A lone aspartate sits among the hydrophobic side chains of one helix in our target, an acyl carrier protein from Rhodobacterales. That helix, a second helix and an adjoining loop form the site for a nanobody binder.

Target sequence: MPNDLIHHALTSEIAARRPDIDAAALRDPAATLNDLGIDSLMVVDLIMEFAERYGADLETVLDGVEPPQSLADFTALLSTFQQKAA

Starting nanobody: QVQLVESGGGLVQAGGSLRLSCAASGRTSGIYVMGWFRQAPGKERESVAAIFRLLGITHYADSVKGRFTISRDNSKNTVYLQMNSLKPEDTAVYYCAAGSNHRELLAGLYAYWGQGTQVTVSS

All structures, and all judgments of whether binding rises, falls or holds, are computed rather than measured. Numbering runs sequentially along each chain, without an antibody scheme. Every substitution is made in the template, meaning the best nanobody so far.

## Design 1: L55F+H59D

In the nanobody's CDR2 loop, L55 rests on target L62 and V65, and H59 on target L41. In which direction does L55F+H59D push binding?

Sharply downward, the prediction says. No reliable pose emerges, so contacts cannot explain the loss, and neither substitution can be singled out.

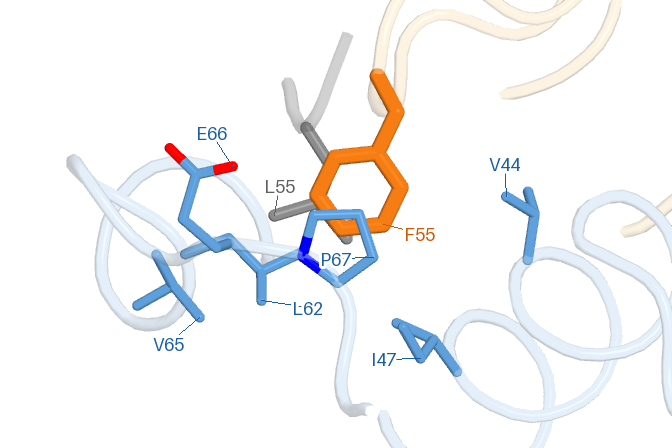
L55F near target L62 and V65, with the old side chain gray, the new one orange and target residues blue. Only one of the repeated predictions is pictured each time, with dashes for its possible hydrogen bonds; the text goes by what most predictions agree on, which may be fewer bonds.

## Design 2: H59W

H59W puts a larger ring where histidine meets target L41. Which way, if any, does binding move?

Upward: predicted binding improves, and this becomes the template. W59 keeps the L41 contact, probably covering that leucine more fully. Binder F52 also reaches target M48, and binder H102 gains hydrogen bonds to target D45.

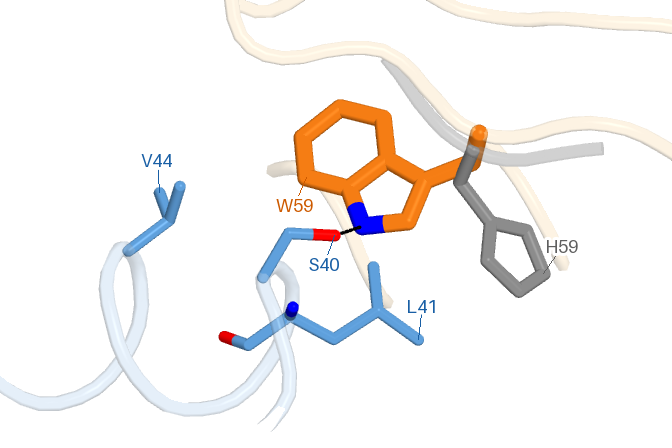
H59W beside target S40, L41 and V44.

## Design 3: H102M

In CDR3, H102 touches target L41, V44 and D45, hydrogen bonding to L41 and D45. Is H102M better, worse or the same as the template?

Better, as modelled, and it is carried forward. M102 lies against L41 and V44 without those hydrogen bonds, and binder R53 loses its salt bridge to target E59. A flexible nonpolar chain apparently suits this patch enough to outweigh both losses.

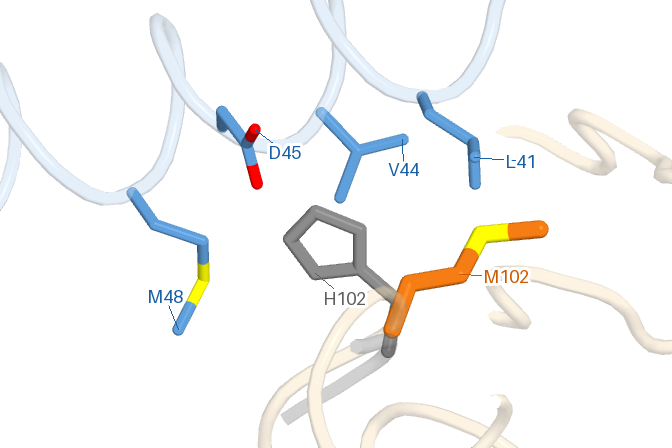
H102M with target L41, V44 and D45.

## Design 4: L54D

L54, in CDR2, lies across target L58, E59 and L62 on the second helix. Where does L54D send binding?

Downward, by computation. D54 retains only L62. Aspartate offers less nonpolar surface, and E59 may repel its charge.

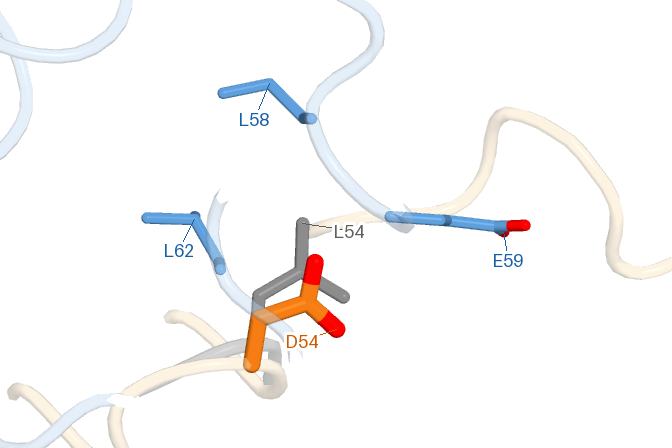
L54D facing target L58, E59 and L62.

## Design 5: L55E

L55 now touches target L62, V65 and P67. For L55E, what is the direction of any change?

Downward: predicted binding deteriorates greatly, and no dependable pose is found. A carboxylate would probably shed water among these nonpolar residues without gaining a partner.

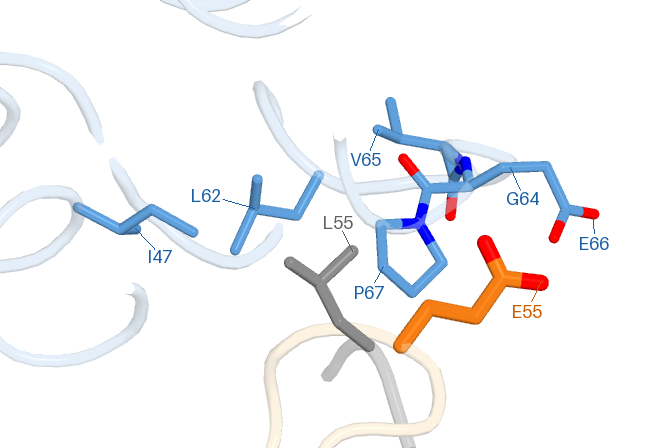
L55E laid onto the template's pose, near target L62, V65 and P67.

## Design 6: L54A

L54A shortens the leucine that spans target L58, E59 and L62. Does it bind better than the template, worse or the same?

Worse, in the prediction. A54 reaches only L62, although binder R103 gains packing against target D45. Since alanine is uncharged, lost coverage of the helix is the simplest explanation for both L54A and L54D.

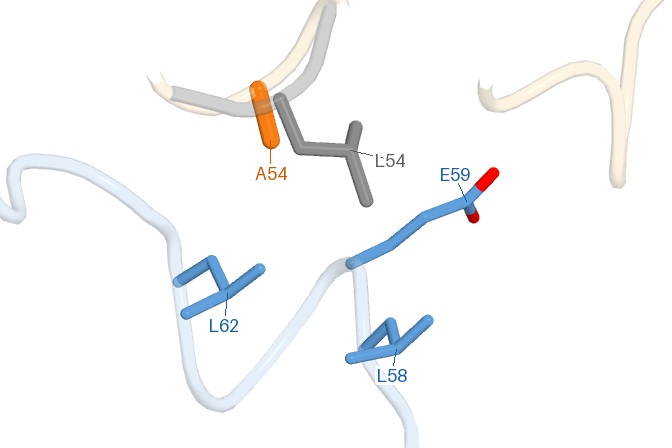
L54A facing target L58, E59 and L62.

## Design 7: L55F

L55F, alone this time, puts a ring where leucine meets target L62, V65 and P67. In which direction does it push binding?

Far downward, as computed. F55 keeps those contacts and adds target I47, E66 and P68, so the contacts do not explain the loss. Perhaps the rigid ring fits only with strain.

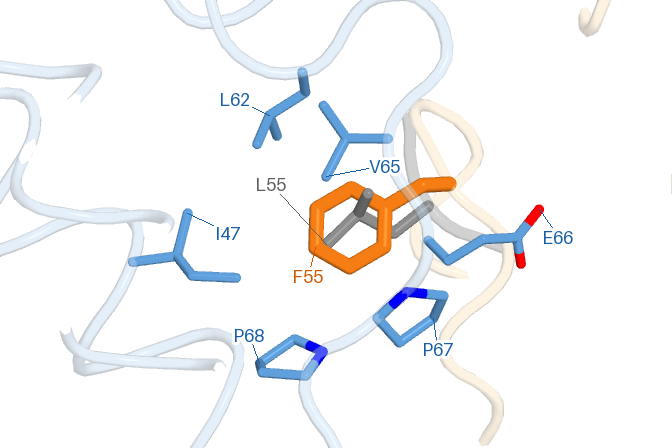
L55F among target I47, L62, V65 and P67.

## Design 8: M102K

M102 covers target L41 and V44. Which way, if any, does binding shift with M102K?

Downward: modelled binding falls steeply. K102 only grazes target D45 and M48. Binder R103 and L106 both leave target L41, and R103 loses its salt bridge to D45. Even with an acid nearby, lysine's charge seems to unseat CDR3 from the nonpolar patch.

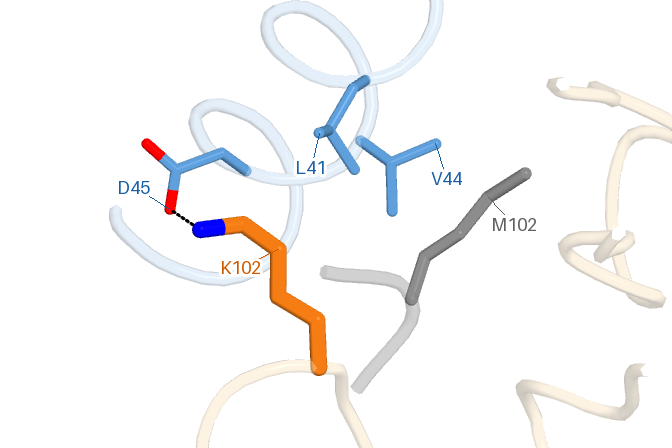
M102K with target L41, V44 and D45.

## Design 9: F52Q+S100T

F52, in CDR2, sits on target V44 and L62, while S100, in CDR3, brushes target M48. Is F52Q+S100T better, worse or the same?

Much worse, by prediction. Q52 keeps only V44, and T100 remains peripheral. Binder R53 regains its salt bridge to target E59, and binder R103 packs against target D45. Losing a ring that spans both helices is the likelier cause, though the pair does not isolate it.

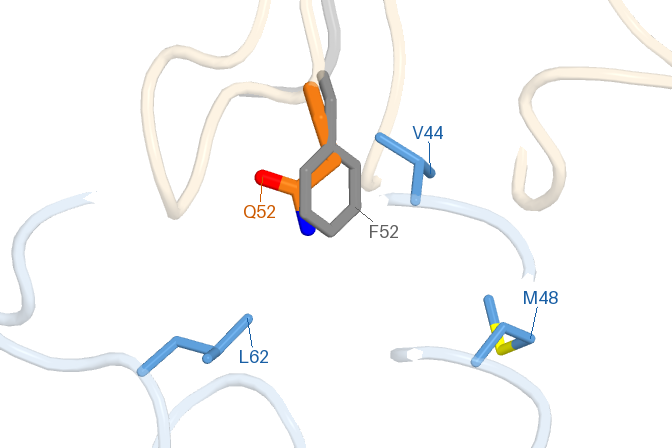
F52Q near target V44, M48 and L62.

## Design 10: R53L+I57L

In CDR2, R53 has no lasting contact in the template, while I57 meets target S40, V44 and P67. Where does R53L+I57L take binding?

Upward, the computation says, and both join the template. L53 makes no steady contact either, while L57 adds target V43. Binder L55 loses target P67, and binder T58 loses its backbone hydrogen bond to target S40. Leucine's branching may fit the helix better at 57, but either substitution could be responsible.

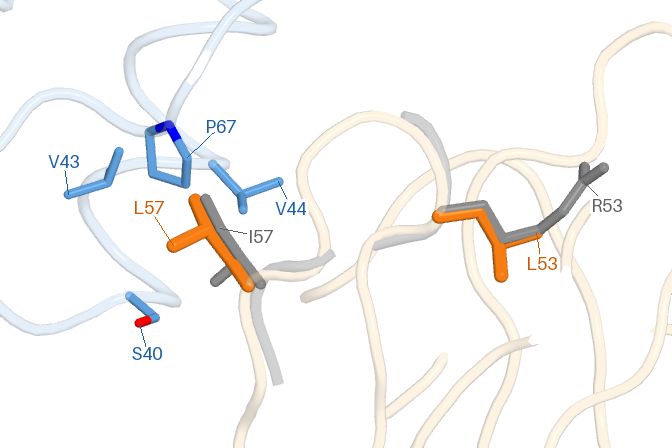
R53L+I57L with target S40, V43, V44 and P67.

## Design 11: L55Y+R103K

L55 touches target L62 and V65, while R103 leans on target L41 and forms a salt bridge with target D45. For L55Y+R103K, which way does binding go, if it moves?

Downward: a large loss is predicted. Y55 adds target I47, E66 and P67, and K103 touches L41 and D45 without the bridge. Contacts of binder Y32, F52 and L57 also shift. Given L55F, the bulky ring is the stronger suspect.

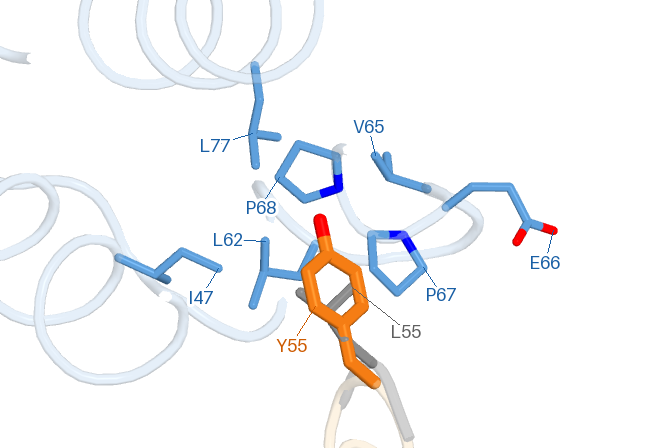
L55Y among target I47, L62, V65 and P67.

## Design 12: F52Y+R103D

F52 spans target V44 and L62, and R103 contacts target L41 and pairs with D45. Does F52Y+R103D beat, trail or match the template?

It trails far behind in predicted binding. Y52 keeps both contacts, while D103 places a negative charge close to D45. Repulsion replacing attraction is a plausible cause, although the tyrosine hydroxyl may contribute.

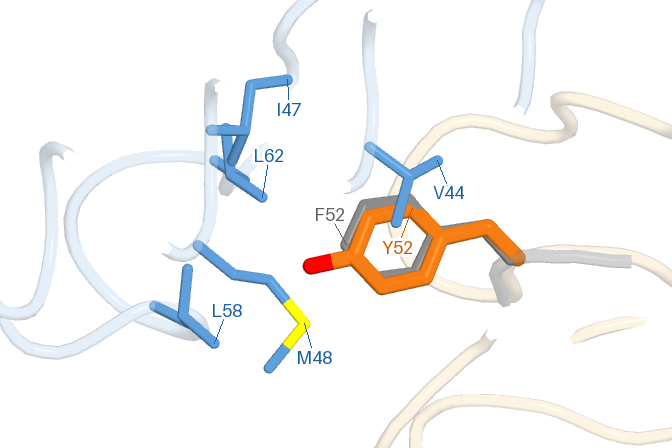
F52Y near target V44, M48 and L62.

## Design 13: L55W+T58D

L55 rests on target L62 and V65, and binder T58 just brushes target S40. In which direction does L55W+T58D push binding?

Steeply downward, as modelled. W55 touches target I47, L62, E66, P67, P68 and L77 and hydrogen bonds to the V65 backbone. D58 makes a backbone hydrogen bond to S40. Binder L57, however, loses target V43 and P67, which suggests crowding.

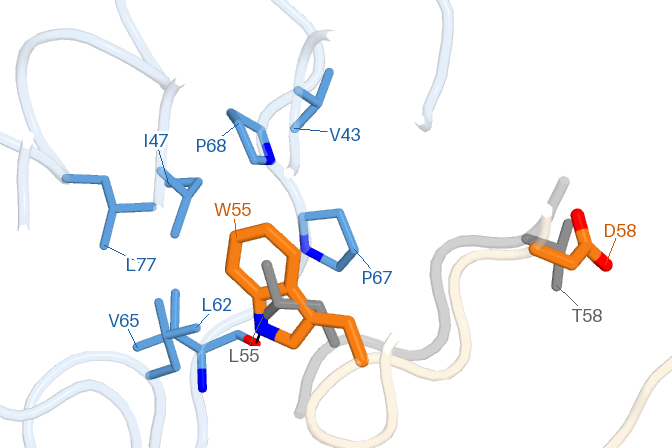
L55W+T58D with target V43, L62, V65 and P67.

## Design 14: L55W

L55W alone replaces the leucine on target L62 and V65. What change, if any, follows?

Computed binding drops greatly, so tryptophan is sufficient for a large loss. W55 makes the same contacts as in the pair, while binder L57 loses target P67 and binder R103 loses target L41. The large ring may gain its contacts at its neighbours' expense.

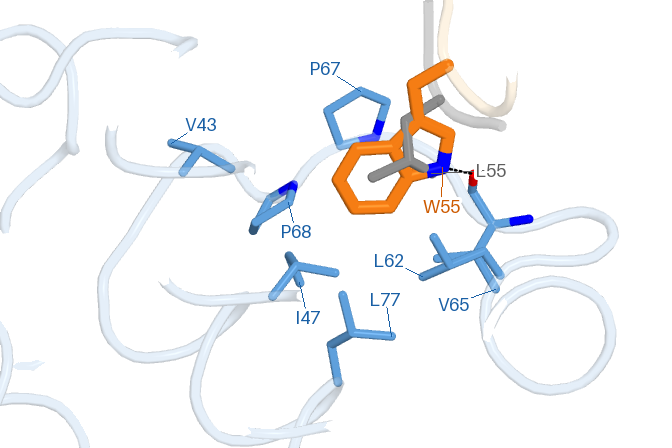
L55W among target I47, L62, P68 and L77.

## Design 15: L55A+L57H

L55 covers target L62 and V65, and L57 covers target S40, V43, V44 and P67. Is L55A+L57H better, worse or the same?

Far worse, by prediction, with no trustworthy pose. Both substitutions remove hydrophobic surface, which may be the cause, but their shares cannot be separated.

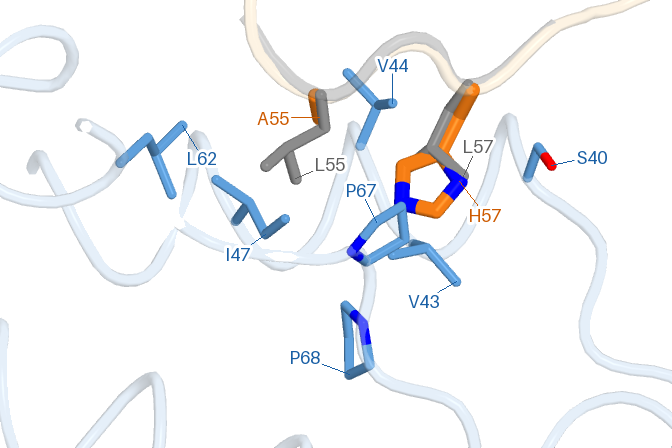
L55A+L57H laid onto the template's pose, near target V43, V44, L62 and P67.

## Design 16: S100K

S100 makes only glancing contact with target M48. Where does S100K push binding?

Nowhere much; predicted binding stays put, and the template keeps serine. K100 also just skims M48, so its charged tip can probably remain in water.

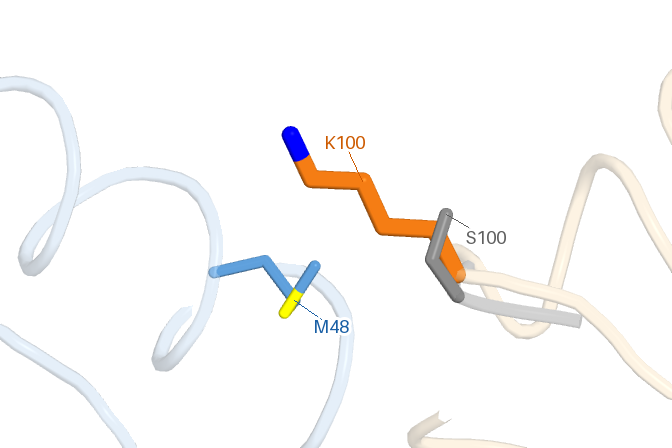
S100K beside target M48.

## Design 17: F52M

F52 links target V44 and L62. For F52M, what is the direction of any change?

Downward: modelled binding weakens. M52 touches V44 and target M48 but loses L62. Like glutamine earlier, it contacts only one helix, suggesting that the ring's breadth matters as well as its hydrophobicity.

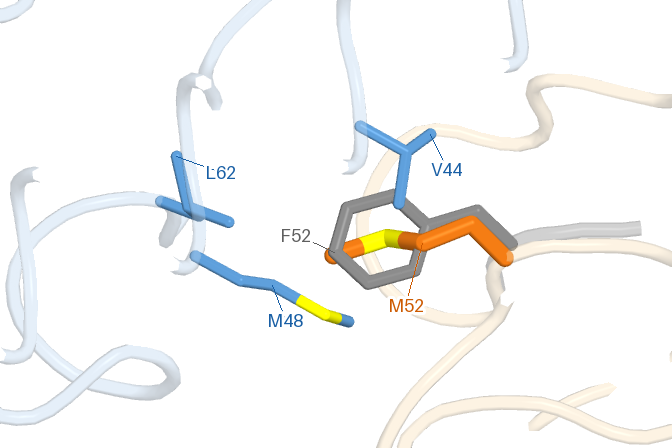
F52M near target V44, M48 and L62.

## Design 18: R103K

R103 lies against target L41 and pairs with target D45. Is R103K alone better than the template, worse or the same?

About the same, as computed, and arginine stays. K103 leaves L41 but lies against D45 and keeps the salt bridge. Positive charge appears to be what counts, which also points to tyrosine as the problem in L55Y+R103K.

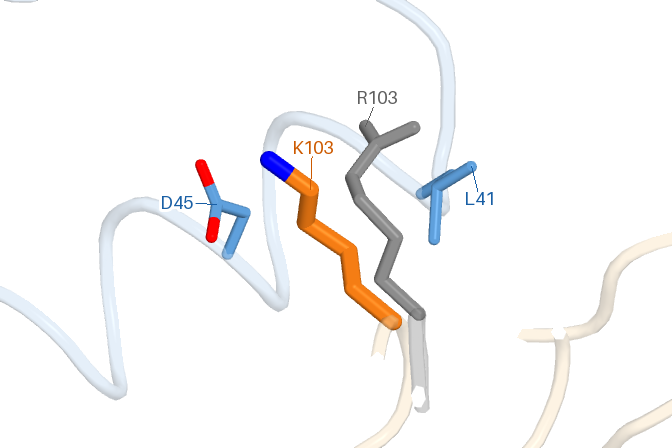
R103K with target L41 and D45.

## Design 19: L55H

L55H puts a small polar ring where leucine meets target L62 and V65. In which direction does it push binding?

Far downward in the prediction, and no convincing pose remains. Histidine presumably matches neither leucine's shape nor its nonpolar character.

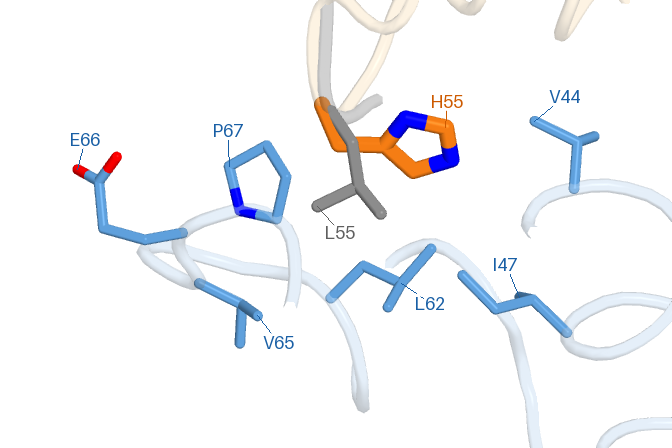
L55H laid onto the template's pose, near target L62, V65 and P67.

## What the target wants

The best nanobody overall is design 10, carrying R53L+I57L+H59W+H102M. It is predicted to bind far better than the start, with a confidently modelled interface.

Final nanobody: QVQLVESGGGLVQAGGSLRLSCAASGRTSGIYVMGWFRQAPGKERESVAAIFLLLGLTWYADSVKGRFTISRDNSKNTVYLQMNSLKPEDTAVYYCAAGSNMRELLAGLYAYWGQGTQVTVSS

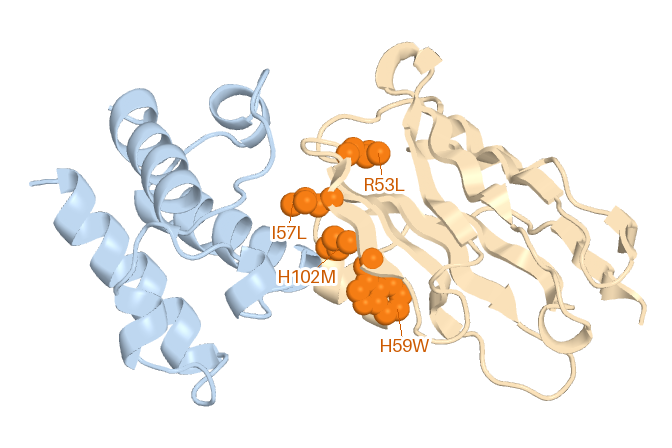
The final complex, with the target pale blue, the binder pale orange and side chains that differ from the start as orange spheres.

The predictions favor a closely fitted hydrophobic surface with a well-placed positive charge. In the binder's CDR2, they favor phenylalanine at 52 to span target V44 and L62, and leucine at 54 and 55 around target L62. Leucine also suits 57, against target V43 and V44, although it was only tried together with R53L.

Around target L41, tryptophan at binder position 59 and methionine at 102 are each preferred to histidine. Arginine or lysine at 103 pairs with target D45, while peripheral position 100 tolerates lysine. Binder Y32 and L106 also make contact but were never varied.

The predictions argue against shortening L54, placing an acid at 54, 55 or probably 103, and putting lysine at 102. Above all, they favor leaving L55 alone: every design that replaces it fares far worse, even when a larger ring touches more of the target.